User: A lone cysteine sits on a loop in the site I'm studying on the N-lysine methyltransferase KMT5A. How do substitutions in a minibinder change its fit there?

Target: IISKELPPKEAQGKTQQNRKLTDFYPVRRSSRKSKAELQSEERKRIDELIESGKEEGMKIDLIDGKGRGVIATKQFSRGDFVVEYHGDLIEITDAKKREALYAQDPSTGCYMYYFQYLSKTYCVDATRETNRLGRLINHSKGGNCQTKLHDIDGVPHLILIASRDIAAGEELLYDYGDRSKASTEAHPWLKH

Starting binder: MSEEERREKMEEFRKYARRLEKGDPDRQHFHFGIAYAYYKILFPDKEISDEELVELVKRLLRE

This is the structural model for those sequences.
Amino acid sequence: IISKELPPKEAQGKTQQNRKLTDFYPVRRSSRKSKAELQSEERKRIDELIESGKEEGMKIDLIDGKGRGVIATKQFSRGDFVVEYHGDLIEITDAKKREALYAQDPSTGCYMYYFQYLSKTYCVDATRETNRLGRLINHSKGGNCQTKLHDIDGVPHLILIASRDIAAGEELLYDYGDRSKASTEAHPWLKH
Amino acid sequence: MSEEERREKMEEFRKYARRLEKGDPDRQHFHFGIAYAYYKILFPDKEISDEELVELVKRLLRE
Repeated sequence: IISKELPPKEAQGKTQQNRKLTDFYPVRRSSRKSKAELQSEERKRIDELIESGKEEGMKIDLIDGKGRGVIATKQFSRGDFVVEYHGDLIEITDAKKREALYAQDPSTGCYMYYFQYLSKTYCVDATRETNRLGRLINHSKGGNCQTKLHDIDGVPHLILIASRDIAAGEELLYDYGDRSKASTEAHPWLKH
Repeated sequence: MSEEERREKMEEFRKYARRLEKGDPDRQHFHFGIAYAYYKILFPDKEISDEELVELVKRLLRE
């Protein structure tokens, strides 16, 4: 705190008897935190949420005309961490092996989310049914979440961030078109 | 895009559409979202409405 509690010079004679009272009304300035300090605190909060695996403020629901989806049960502000797209983090060689295996069963859903990190192609494979909610978030071109890469000690995590304010009761949605960039690396026949 | 290239890309898209038809039945909108993602990979310069994509998938599954 930059404390410049300045008793008025002109009133020092009178405020001497009240100096102690003005000492109890310090001006708190929320702007004293630097941009770097705010970013570090937010990173620490996100790290803790990822490491704990707690997925609060949302629930699975059946949504008319869609099947399963995820509904916000609290408000999120633009920029808030929402949830991790959690599954097995694997590299492209293992991802290709899994794709070949999953292709043998046409009923297997497509839960492999490819991304690039530090010049390598990774995949989060969320094919196995778990209790994690990120894999159940549905598509919308005008969604309220967006994907982002978040590093913890060199390990990439695929996370969803609120792209605008989200009210409780809204379905969580992101644009699945965001997934397409890295999929070309995993499927080279798609490159031109 | 050449006509041959367009045909090859459309055949590849049909293969994905057929796989999604048999997917998890309580995730129909998820399957549609995945079809959209593949369409964008194959045809990055084309815009497609949701209604157009639905009709494309229906047509390809009949063929």

Expert: All the structures and binding changes here come from computation, with nothing measured. The starting binder lays its second helix against the target's Cys110, Tyr111, His139 and Tyr176, while the preceding loop meets target Arg68.

User: Does Arg27Gln leave binding unchanged?

Expert: No, predicted binding goes down. In the binder's loop, Arg27 hydrogen-bonds to the target's Tyr111 and Asn138 and to its backbone at Arg68, Arg135 and Leu136. The shorter glutamine may lose that reach, but this candidate cannot be placed reliably. The starting binder remains the current lead.

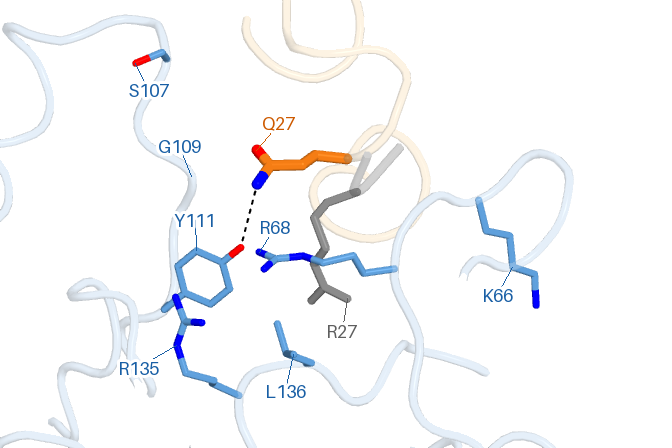
Arg27Gln, with the old side chain gray, the new one orange, and target residues including Arg68, Tyr111 and Arg135 blue. Here and below, any dashes link polar atoms that lie close in one sampled model; the text goes by what most predictions agree on, which may be fewer bonds.

User: Imagine a version that differs only by His29Gly. How does its affinity compare?

Expert: Predicted affinity is far higher, making this the current lead. His29, early in the binder's second helix, rests against target Lys66 and Asn138 and hydrogen-bonds to the backbone of His139. Glycine keeps only the backbone bond to Lys66, while binder Phe30 gains a backbone hydrogen bond to Asn138. Removing the side chain may let the helix seat better, outweighing losses such as the salt bridge from binder Asp24 to target Arg68.

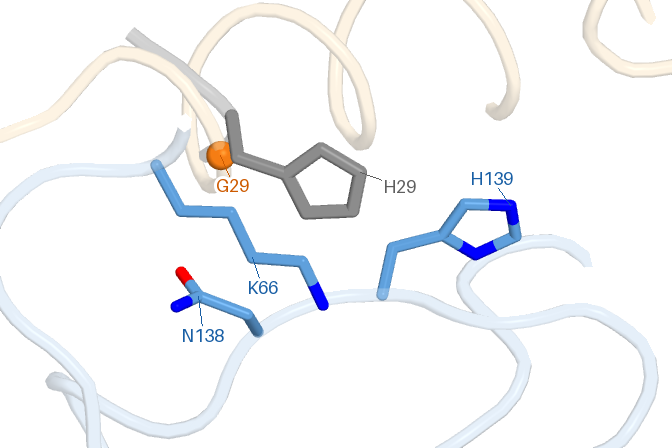
His29Gly beside target Lys66, Asn138 and His139.

User: Any binding penalty from Ile34Met?

Expert: None; it's a predicted bonus, and it carries forward. On the second helix, isoleucine touches target Cys110 and Tyr176, whereas methionine keeps only Tyr176. Binder Phe30 and Ala37 lose contact with that tyrosine, but new hydrogen bonds join binder Tyr16 to the Cys110 backbone and the Ala37 backbone to target Ser180. The flexible, unbranched side chain plausibly lets its neighbours settle differently.

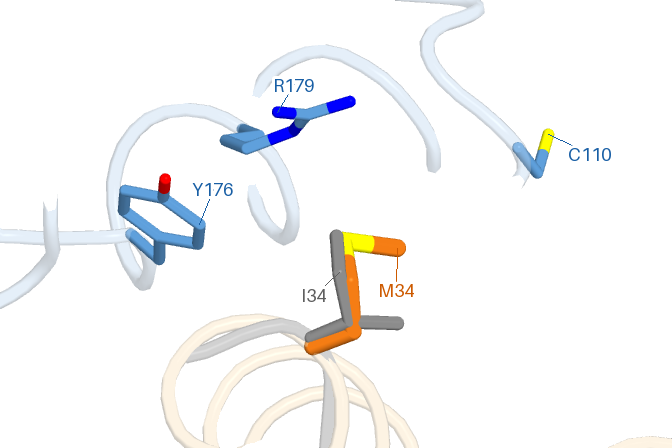
Ile34Met with target Cys110, Tyr176 and Arg179.

User: Does Met34Gln leave binding unchanged?

Expert: Yes, about unchanged in the prediction. Glutamine trades packing against target Tyr176 for hydrogen bonds to Arg179 and the Cys110 backbone. Elsewhere, binder Tyr16 and Arg19 lose hydrogen bonds to the target backbone while Arg27 gains some. These exchanges seem to cancel, and methionine stays.

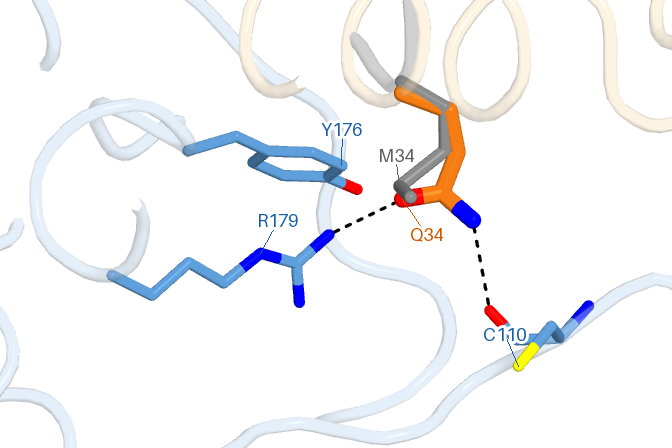
Met34Gln among target Cys110, Tyr176 and Arg179.

User: Suppose the current lead carries Glu12Gln + Lys15Arg + Glu47Asp. How does affinity compare?

Expert: Predicted affinity is comparable, so none is kept. In the binder's first helix, position 12 makes no lasting contact either way, and Arg15 only grazes target Tyr102 and Ala103. In a binder loop, Asp47 preserves glutamate's charge and its salt bridge to target Lys141.

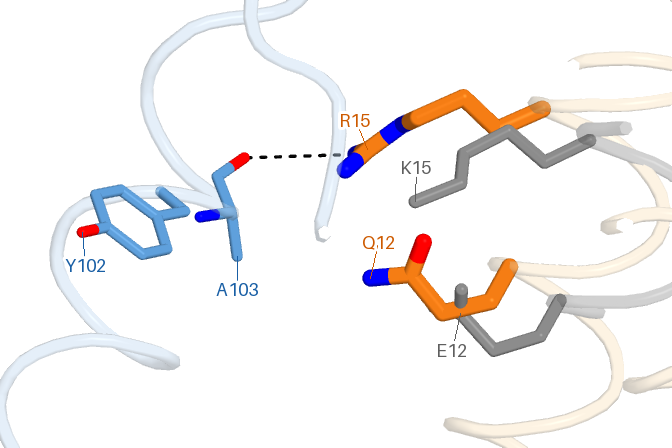
Glu12Gln + Lys15Arg, shown with target Tyr102 and Ala103.

User: Any penalty from Arg27Leu?

Expert: None is predicted, and no bonus either, so the current lead stands. By now Arg27 has exchanged its original hydrogen bonds for a salt bridge to target Glu129, still near the positive Arg68. Leucine only brushes target Lys66 and Arg68, and binder Met34 gains contact with target Cys110. Removing an attraction and a repulsion together may come out even.

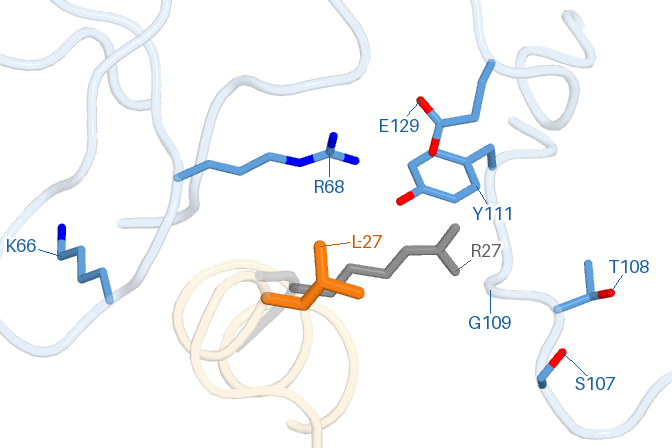
Arg27Leu near target Lys66, Arg68 and Glu129.

User: Does Phe13Leu + Lys15Arg + Arg27Leu leave binding unchanged?

Expert: No, predicted binding goes up, and this candidate becomes the current lead. Leu27 again gives up arginine's charge interactions, and binder Met34 again reaches target Cys110. Binder position 13 has no stable contact before or after, and Arg15 just skims target Pro106. The contacts don't explain why this combination beats Arg27Leu alone.

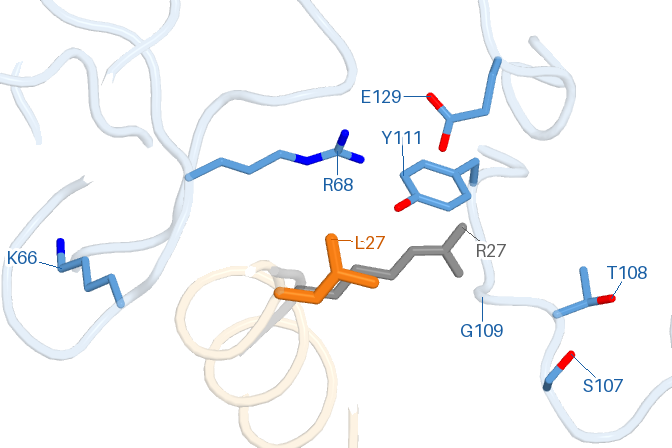
Arg27Leu with target Lys66, Arg68, Tyr111 and Glu129.

User: Picture that lead with Leu27Phe + Gln28Asn + Tyr38Glu. Where does affinity land?

Expert: Far lower by prediction, so the set is dropped. Binder Gln28 lies against target Lys66 and shares a backbone hydrogen bond with it; the shorter asparagine keeps only the packing. Binder Asp26 also loses its backbone bond to target Arg68. Positions 27 and 38 touch the target only lightly in either form. Disrupted backbone pairing is a plausible cause, though no single substitution can be blamed.

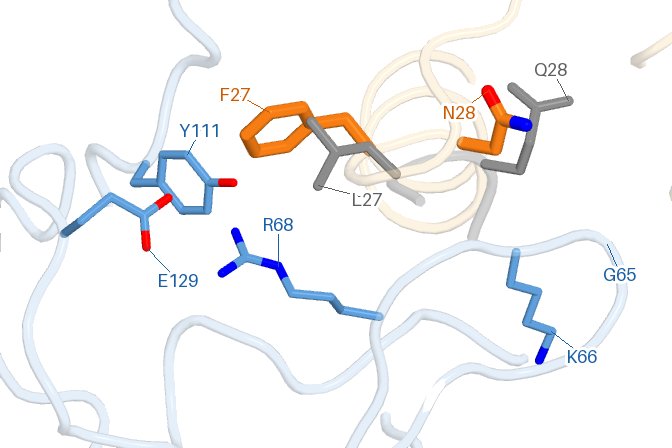
Leu27Phe + Gln28Asn beside target Lys66, Arg68 and Tyr111.

User: Does Asp26Glu carry a binding penalty?

Expert: Neither a penalty nor a bonus is predicted, and aspartate stays. Both versions of this loop residue make the backbone bond to target Arg68. The longer glutamate adds packing against target Leu62 and Arg68, apparently to little effect.

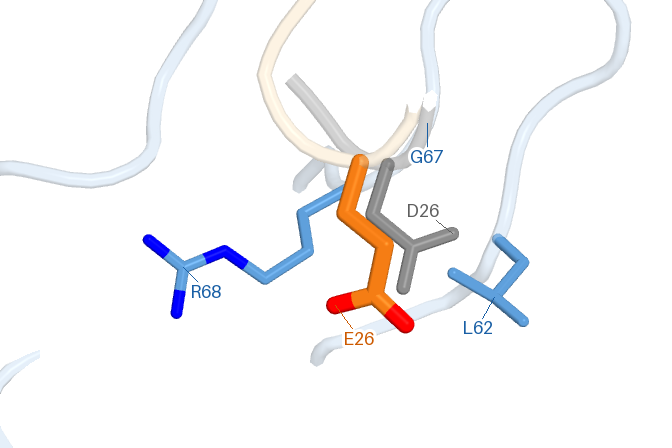
Asp26Glu alongside target Leu62, Gly67 and Arg68.

User: Is binding unchanged by Arg19Leu + Phe30Tyr + Ile41Arg?

Expert: No, predicted binding falls steeply, and the current lead holds. On the first helix, Leu19 still touches target Ser107 but cannot supply arginine's hydrogen bonds to the Pro106 and Thr108 backbone. Binder Tyr30 keeps target Tyr111, trades Gly109 for Tyr176 and bonds to the Cys110 backbone. Arg41, like isoleucine, meets target Ser180. Binder Met34 loses target Cys110, and binder Tyr36 loses Tyr176. Lost bonds and shifted packing may both matter, but their effects aren't separated.

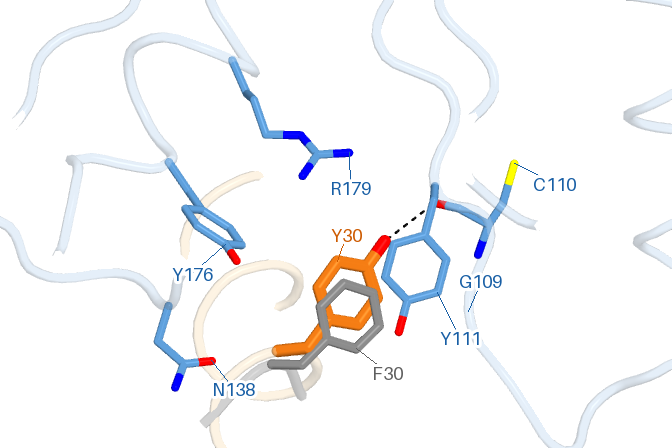
Phe30Tyr amid target Gly109, Cys110, Tyr111 and Tyr176.

User: Imagine Ile41Gln as the only difference. How does affinity compare?

Expert: Modelled affinity is lower, so isoleucine stays. Both side chains reach from the second helix to target Ser180, so the contacts don't explain the drop. Burying a polar amide there may be less favorable than burying a hydrocarbon.

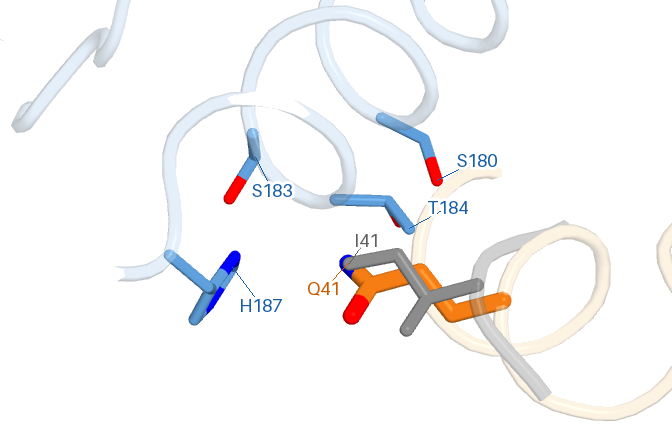
Ile41Gln near target Ser180, Ser183 and Thr184.

User: Any penalty from Leu27Tyr + Phe32Val + Met34Ile?

Expert: Yes, a large predicted penalty, and none is retained. In the current lead, Phe32 rests on target His139, Met34 spans target Cys110, Tyr176 and Arg179, and Leu27 makes only glancing contact. The candidate has no dependable modelled position, so its contacts are unknown. Two shorter, branched side chains may fit the helix's contact face poorly, though the tyrosine could contribute too.

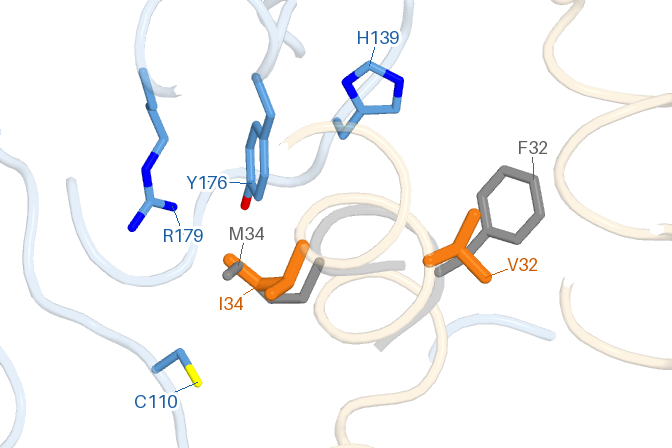
Phe32Val + Met34Ile with target Cys110, His139, Tyr176 and Arg179.

User: Does Tyr36Lys leave binding as it is?

Expert: No, computed binding drops sharply, and tyrosine stays. From the second helix, its ring lies against target His139, Lys141 and Tyr176. Where the lysine candidate sits is uncertain, but it presumably loses that broad surface and could bring a positive charge near Lys141.

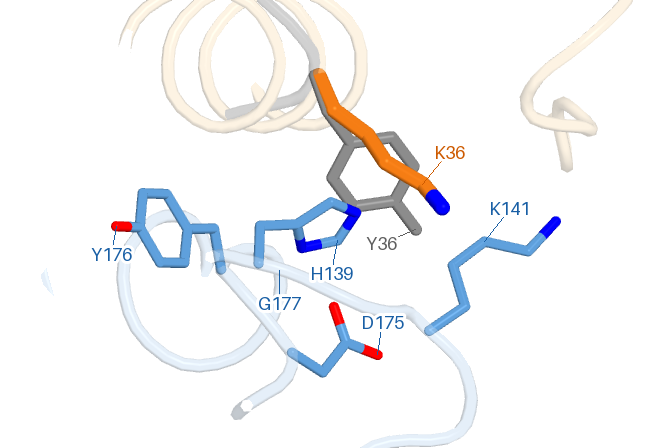
Tyr36Lys laid onto the earlier design's pose, with target His139, Lys141 and Tyr176.

User: Take Tyr36His instead. How does affinity compare with the current lead?

Expert: It is predicted to be far lower, so the lead is unchanged. Again no trustworthy arrangement emerges. Histidine is aromatic and usually neutral, so charge alone is unlikely to explain both results. The surface around target His139 and Tyr176 seems to need tyrosine's larger ring.

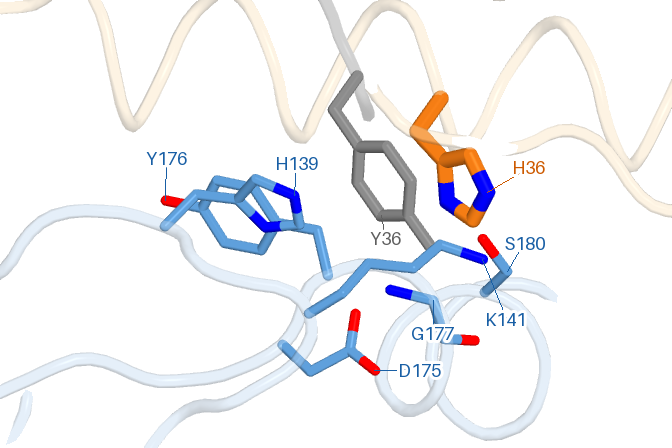
Tyr36His beside target His139, Lys141, Tyr176 and Ser180.

User: Any binding cost to Tyr16Trp + Asp26Gln + Phe32Val?

Expert: Yes, a heavy predicted cost, so the set is discarded. Binder Trp16 leans on target Gly109 and Cys110 but loses tyrosine's hydrogen bond to the Cys110 backbone. Gln26 preserves the backbone bond to target Arg68, while the small Val32 loses phenylalanine's contact with target His139. Both candidates containing Phe32Val fare badly, which makes it suspect, but it never appears alone.

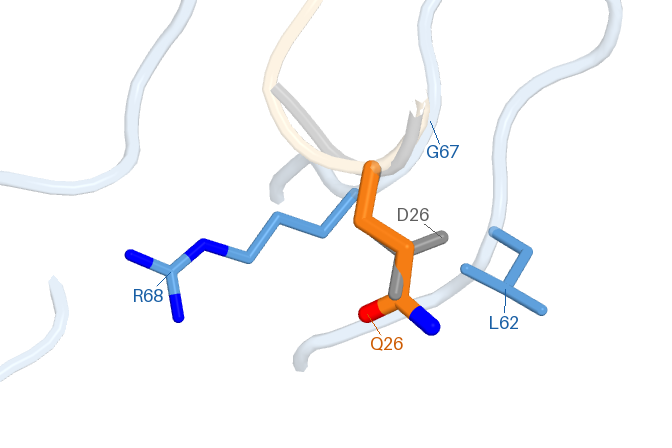
Asp26Gln next to target Leu62, Gly67 and Arg68.

User: Which design comes out best overall?

Expert: The one carrying Phe13Leu + Lys15Arg + Arg27Leu + His29Gly + Ile34Met. It is predicted to bind far better than the start, with a confidently modelled interface.

Final binder: MSEEERREKMEELRRYARRLEKGDPDLQGFHFGMAYAYYKILFPDKEISDEELVELVKRLLRE

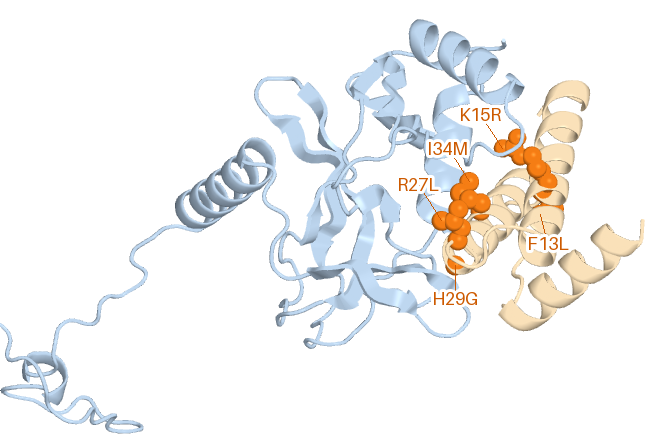
The final complex, with the target pale blue, the binder pale orange and side chains that differ from the start as orange spheres.

User: What does this target want from a binder?

Expert: The predictions favor backbone pairing from binder positions 26, 28 and 29 to target Arg68 and Lys66, with glycine at 29 giving the clearest gain. Along the second helix, they favor a long, unbranched methionine or glutamine at 34, tyrosine at 36 and hydrophobic isoleucine at 41. Binder Phe30 and Phe32 cover target Tyr111 and His139, while binder Tyr16 and Arg19 donate hydrogen bonds to the target loop running from Pro106 to Cys110, although support for those four comes only from combined substitutions.

Binder position 26 accepts either acidic residue, and 27 accepts leucine in the improved design, though glutamine there hurts the starting one. The predictions disfavor histidine at 29, lysine or histidine at 36, glutamine at 41, and combinations that shrink Phe32 or break the backbone pairing.